# Side-chain swaps in a nanobody against pyridoxamine 5'-phosphate oxidase

Target, pyridoxamine 5'-phosphate oxidase from Nitrososphaeria (possibly one domain of it): MLDEKILSILSRKNFASIATIMPNGYPHVTHVWIDYDQEHNILINTAIGRLKERNTRTNKQVAISIVDSKNPYETVSIMGVIIGKITKGAQDHFDKLAKKYLNLDKYPIINSNEQRVILKIKPEKIFYNLIPLEAKESV

Starting binder, a nanobody (VHH): QLQLVESGGGLVQAGGSMRLSCAASRNIINYLMGWHRQAPGKQRELVAKIILDYAEYADSVKGRFTISRDNTKNTVYLQMNSLKVEDTAVYYCAAQDILGPAEYWGQGTQVTVSS

A model of the two together, with the target as the first chain:
């Protein structure tokens, strides 16, 4: 499903934008940490009740964009569909992401009523682009 | 750009206390804030970091140092108690954007612990 160059940009410390569709048809875009599972589905960790979670209750189509943190001309765009929402183990997954992105052992629970959830997204269309950076372009 | 300015360093006797401050040029609520230190001839090492109300510490300072933040003053503090000669170093304030790659560093403040 995902080839090596896509897996590489997802594995590096890159931030993603996720677009979800609001009930009124407008897209809503937020920045997120990103992961993938062994079946090459995309994993986004959020909280139940957040707008991106609510939007995907009825419209499961999403879009994801990644721009590499070191080369702004290495990009991935993904059109995908929510195929699951997983609460079991979602806090452990969030802690895993906090280790990757912030080098923290755990991510703080800000509100004791907040429940973490993993949005599991099947990629349907993927667009990858790369324009390499040359060292001599720096002046 | 986020600018960070450390203050509060100086000379202190072993067993004493000192509080460092790091003033940020703008709001720090969405940053992982931290203190690092570098002793002469040694590599810079993490001392403490804080995001929201959650803090982590290096083993060498755990129980003696406390990091805190005041978002209304855009300031991060390091309270250092039971100071040891080996705590002597230049202390640097750092900020990391949690949703982007940017890192910012202060110029450092010297802490000298005399026996």
């Amino acid at each position: 499903m995902l080839d090596e160059k896509i897996l590489s940009i997802l594995s590096r410390k890159n931030f993603a934008s996720i677009a979800t569709i609001m009930p009124n048809g407008y897209p809503h875009v937020t920045h997120v940490w990103i992961d993938y599972d062994q079946e090459h589905n995309i994993l986004i960790n959020t909280a139940i009740g957040r707008l991106k979670e609510r939007n995907t209750r009825t419209n499961k189509q999403v879009a994801i964009s990644i721009v590499d943190s070191k080369n702004p001309y290495e990009t991935v765009s993904i059109m995908g569909v929510i195929i699951g929402k997983i609460t079991k183990g979602a806090q452990d997954h969030f802690d895993k992401l906090a280790k990757k992105y912030l080098n923290l052992d755990k991510y703080p629970i800000i509100n004791s009523n907040e429940q973490r959830v993993i949005l599991k997204i099947k990629p349907e269309k993927i667009f990858y682009n790369l324009i390499p950076l040359e060292a001599k372009e720096s002046v | 750009q986020l600018q960070l300015v450390e203050s509060g360093g100086g000379l202190v006797q072993a067993g004493g206390s000192m509080r460092l401050s790091c003033a940020a040029s703008r709001n720090i609520i969405n940053y992982l804030m931290g203190w690092h230190r570098q002793a002469p001839g040694k590599q810079r090492e993490l001392v403490a970091k804080i995001i929201l109300d959650y803090a982590e510490y290096a083993d060498s300072v755990k129980g003696r140092f406390t990091i805190s933040r005041d978002n209304t003053k855009n300031t991060v503090y390091l309270q250092m108690n039971s100071l040891k000669v080996e705590d002597t170093a230049v202390y640097y304030c750092a900020a990391q954007d949690i949703l982007g790659p940017a890192e910012y560093w202060g110029q450092g403040t010297q802490v000298t612990v005399s026996s």

One part of the target site runs from the helical residues Tyr101 and Leu102 into a loop spanning Asn103 to Ile110. The rest comprises the strand residues His31 and Val32 and the loop residues Lys13, Phe15, Trp33 and Ser69. Numbering is sequential along each chain and follows no antibody scheme.

Nothing here is measured; every structure and outcome is a prediction. Each mutant is built on and compared with the parent sequence, meaning the best design so far.

## N30G

Does N30G push the binder's affinity up or down?

Prediction: Sharply down, so the parent sequence stays. The binder's Asn30, in CDR1, has no steady contact with the target, yet the glycine mutant cannot be placed reliably. Contacts do not explain this; glycine may make the loop too flexible.

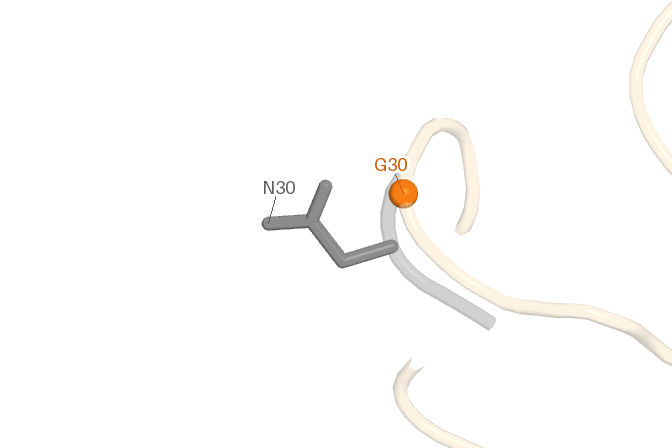
N30G, with no target residue near enough to draw; close-ups show the old side chain in gray, the new in orange and target residues in blue. Each close-up shows one of several predicted models, with close polar atoms joined by dashes; the description keeps to bonds found in a majority of the models.

## L32T

Is the L32T mutant expected to bind more strongly?

Prediction: No, it appears to bind far more weakly. In CDR1, the binder's Leu32 rests against target Leu102 and Leu104, whereas threonine yields no convincing complex. A shorter, polar side chain probably covers these greasy leucines poorly.

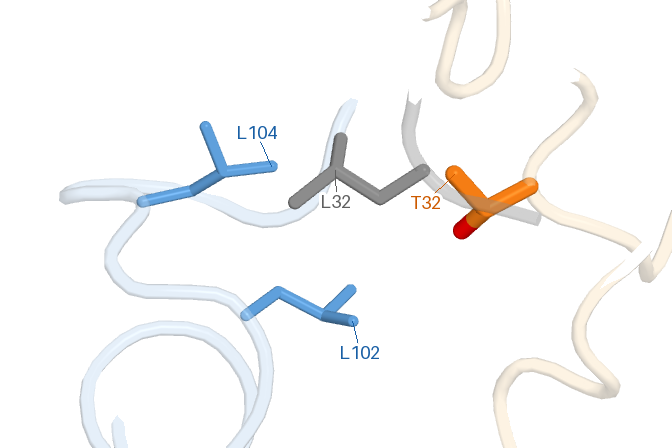
L32T beside target Leu102 and Leu104.

## L32K and L99I

What consequence do L32K and L99I together have for binding?

Prediction: Binding becomes much weaker. In the parent sequence, Leu32 meets the target's leucine pair and CDR3 Leu99 lies against target His31; the mutant's placement is uncertain. Burying a lysine charge among leucines is plausibly costly, but neither swap is tested alone.

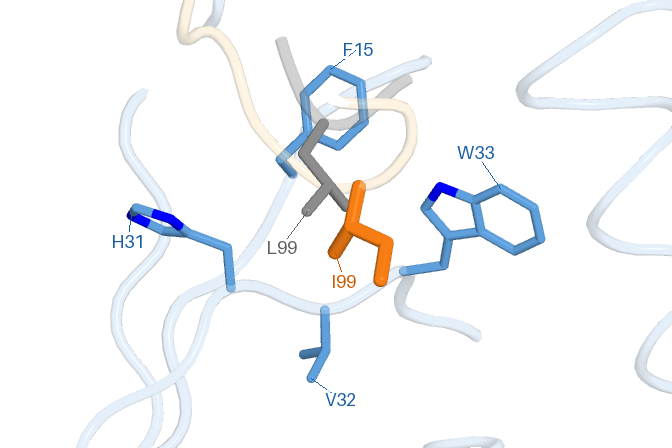
The L99I swap with target Phe15, His31, Val32 and Trp33.

## G100L

Consider G100L. Does it raise, lower or preserve binding?

Prediction: It raises it, and this mutant becomes the parent sequence. In CDR3, Gly100 only grazes target Phe15, while leucine settles against target His31. The binder's Pro101 also gains a contact with target Ser69. The added side chain probably buries surface that glycine leaves open.

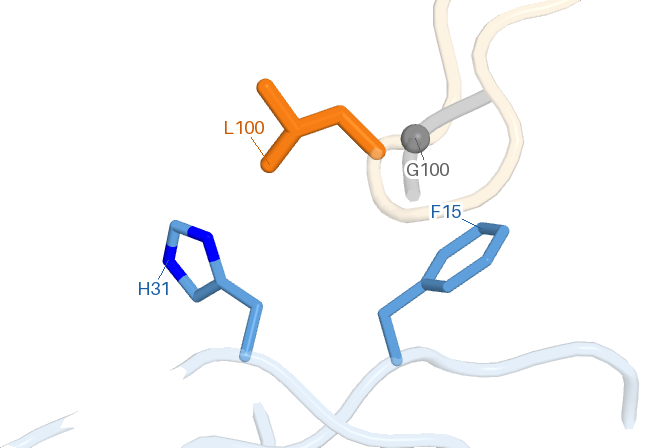
G100L beside target Phe15 and His31.

## Y54S

Should the Y54S mutant bind worse than the parent sequence?

Prediction: Yes, far worse. The binder's Tyr54, in CDR2, lies across target Leu104, Lys106 and Pro108, and with serine no dependable binding arrangement emerges. Serine keeps a hydroxyl but lacks the ring, suggesting that this target loop needs a broad surface to lean on.

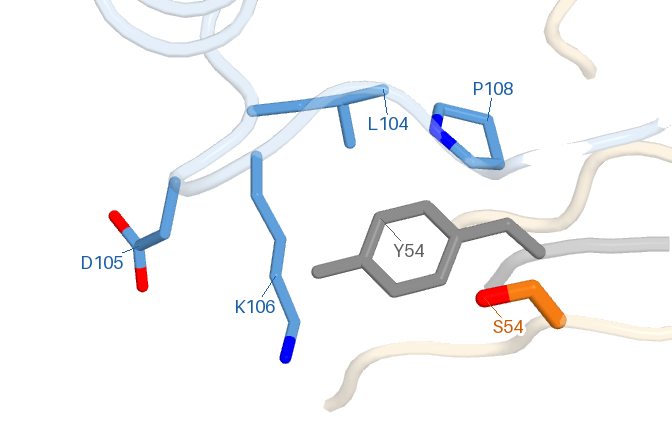
Y54S with target Leu104, Asp105, Lys106 and Pro108.

## E56K and L100R

Do E56K and L100R together move affinity up or down?

Prediction: Far down. Glu56, in CDR2, touches target Leu104 and hydrogen-bonds to the backbone of target Asp105, despite their like charges, while Leu100 covers target His31. The double mutant has no trustworthy placement. Lysine might relieve the repulsion, but any benefit seems outweighed, perhaps by losing the hydrogen bond or the leucine packing. Either swap could be responsible.

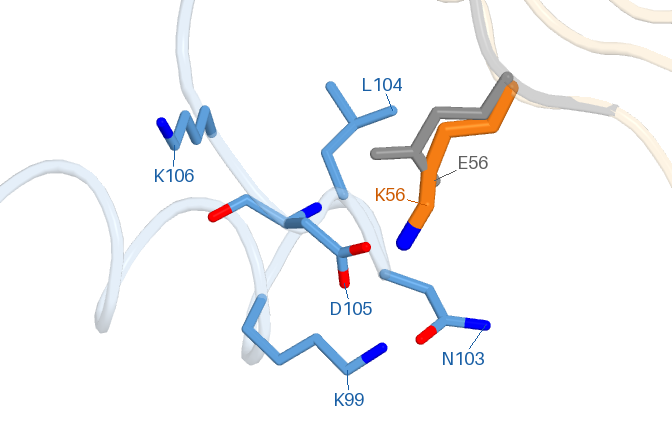
E56K, laid onto the parent sequence's pose, with target Lys99, Asn103, Leu104, Asp105 and Lys106.

## L99N

Is the L99N mutant predicted to bind more strongly?

Prediction: No, it appears to bind more weakly. The binder's Leu99 presses on target His31, whereas asparagine only brushes His31 and Phe15. Binder Gln96 gains a contact with target Leu102, but Pro101 loses its contact with target Ser69. A small polar amide seems a poorer partner for the histidine ring than leucine.

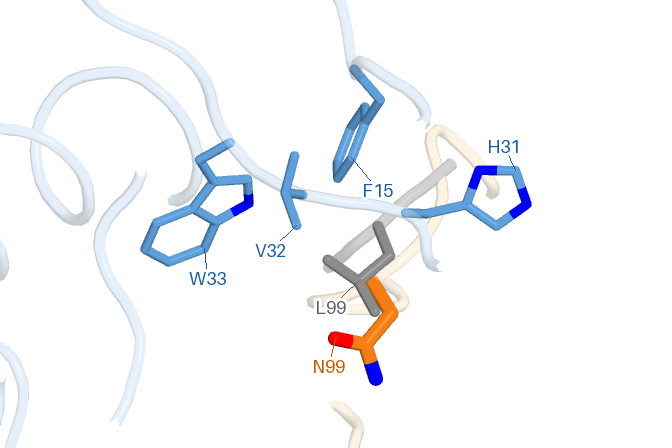
L99N with target Phe15, His31, Val32 and Trp33.

## L52T

What does L52T do to binding?

Prediction: Binding becomes weaker. Leu52, in CDR2, spans target Pro108 and Ile110, while threonine reaches only Ile110. Leucine's length and nonpolar character probably let it bridge this hydrophobic end of the loop.

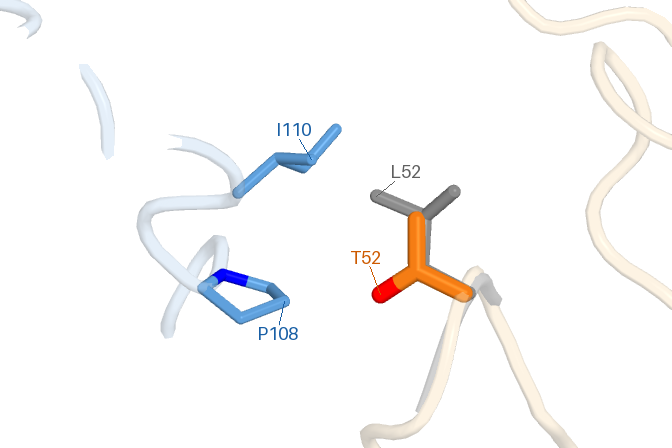
L52T beside target Pro108 and Ile110.

## D53S and L99N

Consider D53S with L99N. Does the pair raise, lower or preserve binding?

Prediction: It lowers it greatly. Asp53, in CDR2, only skims target Pro108, and Leu99 rests on target His31; the mutant finds no reliable position. L99N alone costs less, so D53S probably adds harm. So faint a contact does not explain why, though aspartate may help shape CDR2.

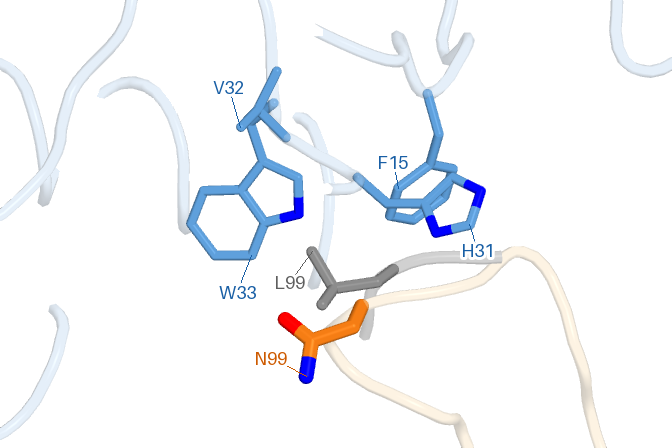
The L99N swap of this pair, with target Phe15, His31, Val32 and Trp33.

## L100V

Should the L100V mutant bind worse than the parent sequence?

Prediction: Yes, worse. Leucine and valine at binder position 100 both lie against target His31, so the contacts alone do not explain the difference. The shorter valine may cover the ring less fully.

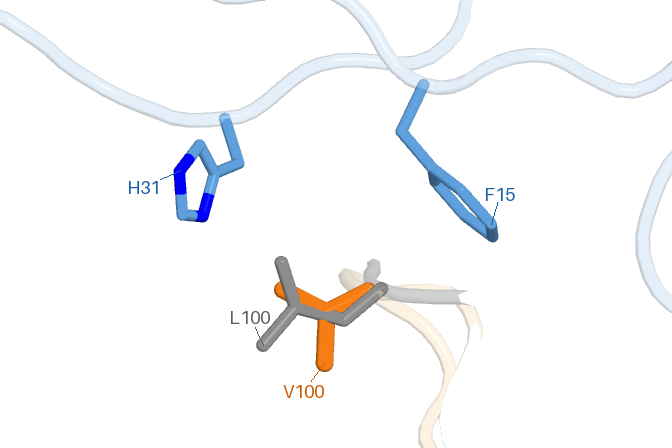
L100V beside target Phe15 and His31.

## I98M

Which way does I98M push affinity?

Prediction: Steeply down. Ile98, in CDR3, hydrogen-bonds through its backbone to target Trp33 and nestles against target Leu102. Methionine leaves the complex poorly defined. It could form the same backbone bond, so the stiffer, branched isoleucine may matter for holding that backbone in place.

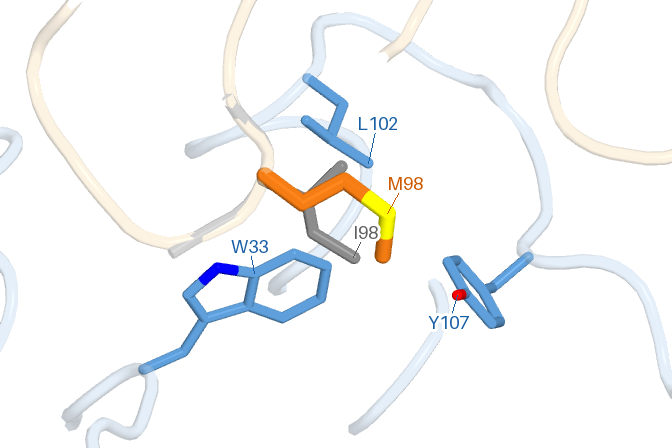
I98M with target Trp33, Leu102 and Tyr107.

## I51L

Is the I51L mutant expected to bind more strongly?

Prediction: Yes, it appears to, and the swap joins G100L in the parent sequence. Ile51, in CDR2, contacts target Tyr107 and Pro108; leucine keeps both and also reaches target Leu104. The two side chains are equal in size, so branching farther from the backbone probably gives the better fit.

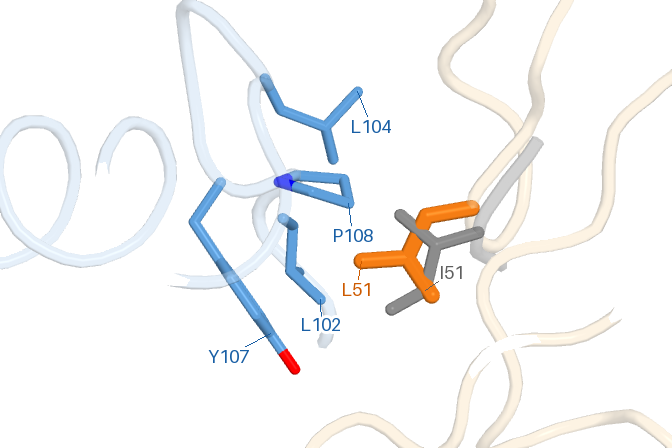
I51L with target Leu102, Leu104, Tyr107 and Pro108.

## L100G

What consequence does L100G have, now that Leu51 is present?

Prediction: Binding becomes weaker, so Leu100 stays. Glycine trades leucine's packing against target His31 for a glancing touch on target Phe15, and binder Leu99 loses its His31 contact too. This agrees with G100L: a full-sized nonpolar side chain seems useful here.

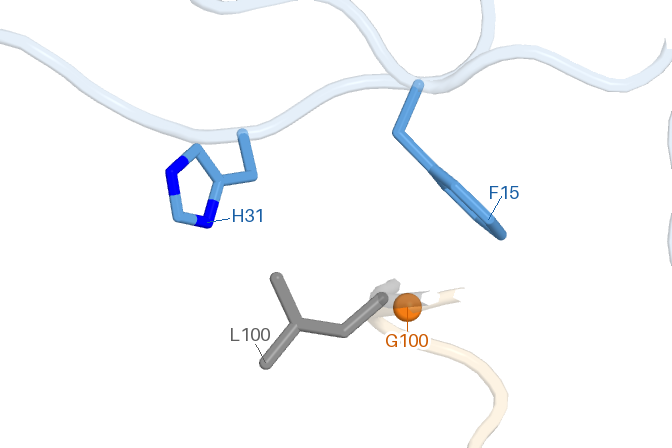
L100G beside target Phe15 and His31.

## Q96E and D97H

Consider Q96E with D97H. Does the pair raise, lower or preserve binding?

Prediction: It raises it, and both CDR3 swaps enter the parent sequence. Gln96 hydrogen-bonds to the backbone of target Tyr101, whereas Glu96 forms a salt bridge with target Lys13. Asp97 has no steady target contact, and His97 just brushes target Phe15. The new charge pair is a plausible reason for the gain, but neither swap can be credited separately.

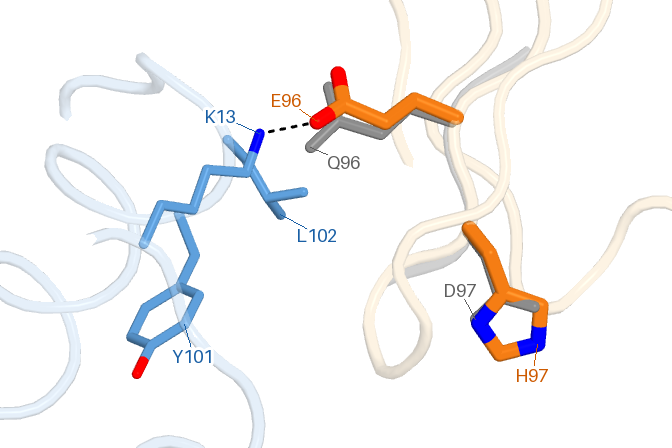
Q96E and D97H with target Lys13, Tyr101 and Leu102.

## L32I

Should the L32I mutant bind worse than the parent sequence?

Prediction: Yes, far worse. Isoleucine at binder position 32 touches target Leu102 and Leu104 just as leucine does, so the contacts offer no explanation. Like threonine, it branches next to the backbone, which may spoil a close fit.

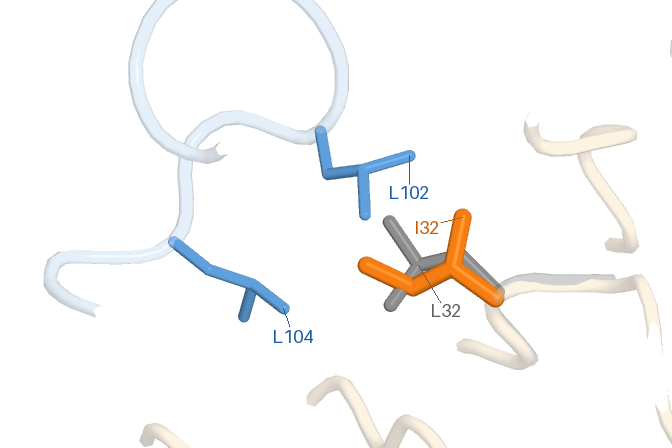
L32I beside target Leu102 and Leu104.

## Which design ranks highest?

The best design carries I51L, Q96E, D97H and G100L, and is predicted to bind far better than the starting binder, with a confidently modelled interface.

Its sequence: QLQLVESGGGLVQAGGSMRLSCAASRNIINYLMGWHRQAPGKQRELVAKILLDYAEYADSVKGRFTISRDNTKNTVYLQMNSLKVEDTAVYYCAAEHILLPAEYWGQGTQVTVSS

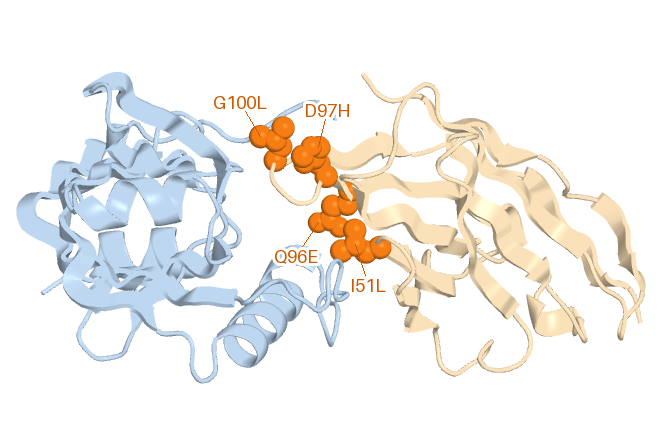
The whole final complex, with the target in pale blue, the binder in pale orange and side chains that differ from the start as orange spheres.

## What does this target want from a binder?

Along target Leu102 to Ile110, the predictions favor closely fitted hydrophobic side chains. Binder Leu32 covers target Leu102 and Leu104, Leu51 and the Tyr54 ring both span target Leu104 and Pro108, and Leu52 reaches target Ile110. Binder Lys49 and Glu56 add hydrogen bonds to the target backbone at Asn103 and Asp105, respectively.

In CDR3, they favor Ile98 against target Trp33 and Leu102, and leucines at 99 and 100 over target His31, with Pro101 resting on target Phe15 and Ser69. Glu96, accompanied by His97, supplies an acidic partner for target Lys13.

The predictions argue against small or polar replacements at binder positions 32, 52, 54 and 99, against shortening Leu100, and against glycine at 30 or methionine at 98. Hydrophobicity alone is not enough: leucine is predicted to outperform isoleucine at both 32 and 51, so side-chain shape appears to matter too.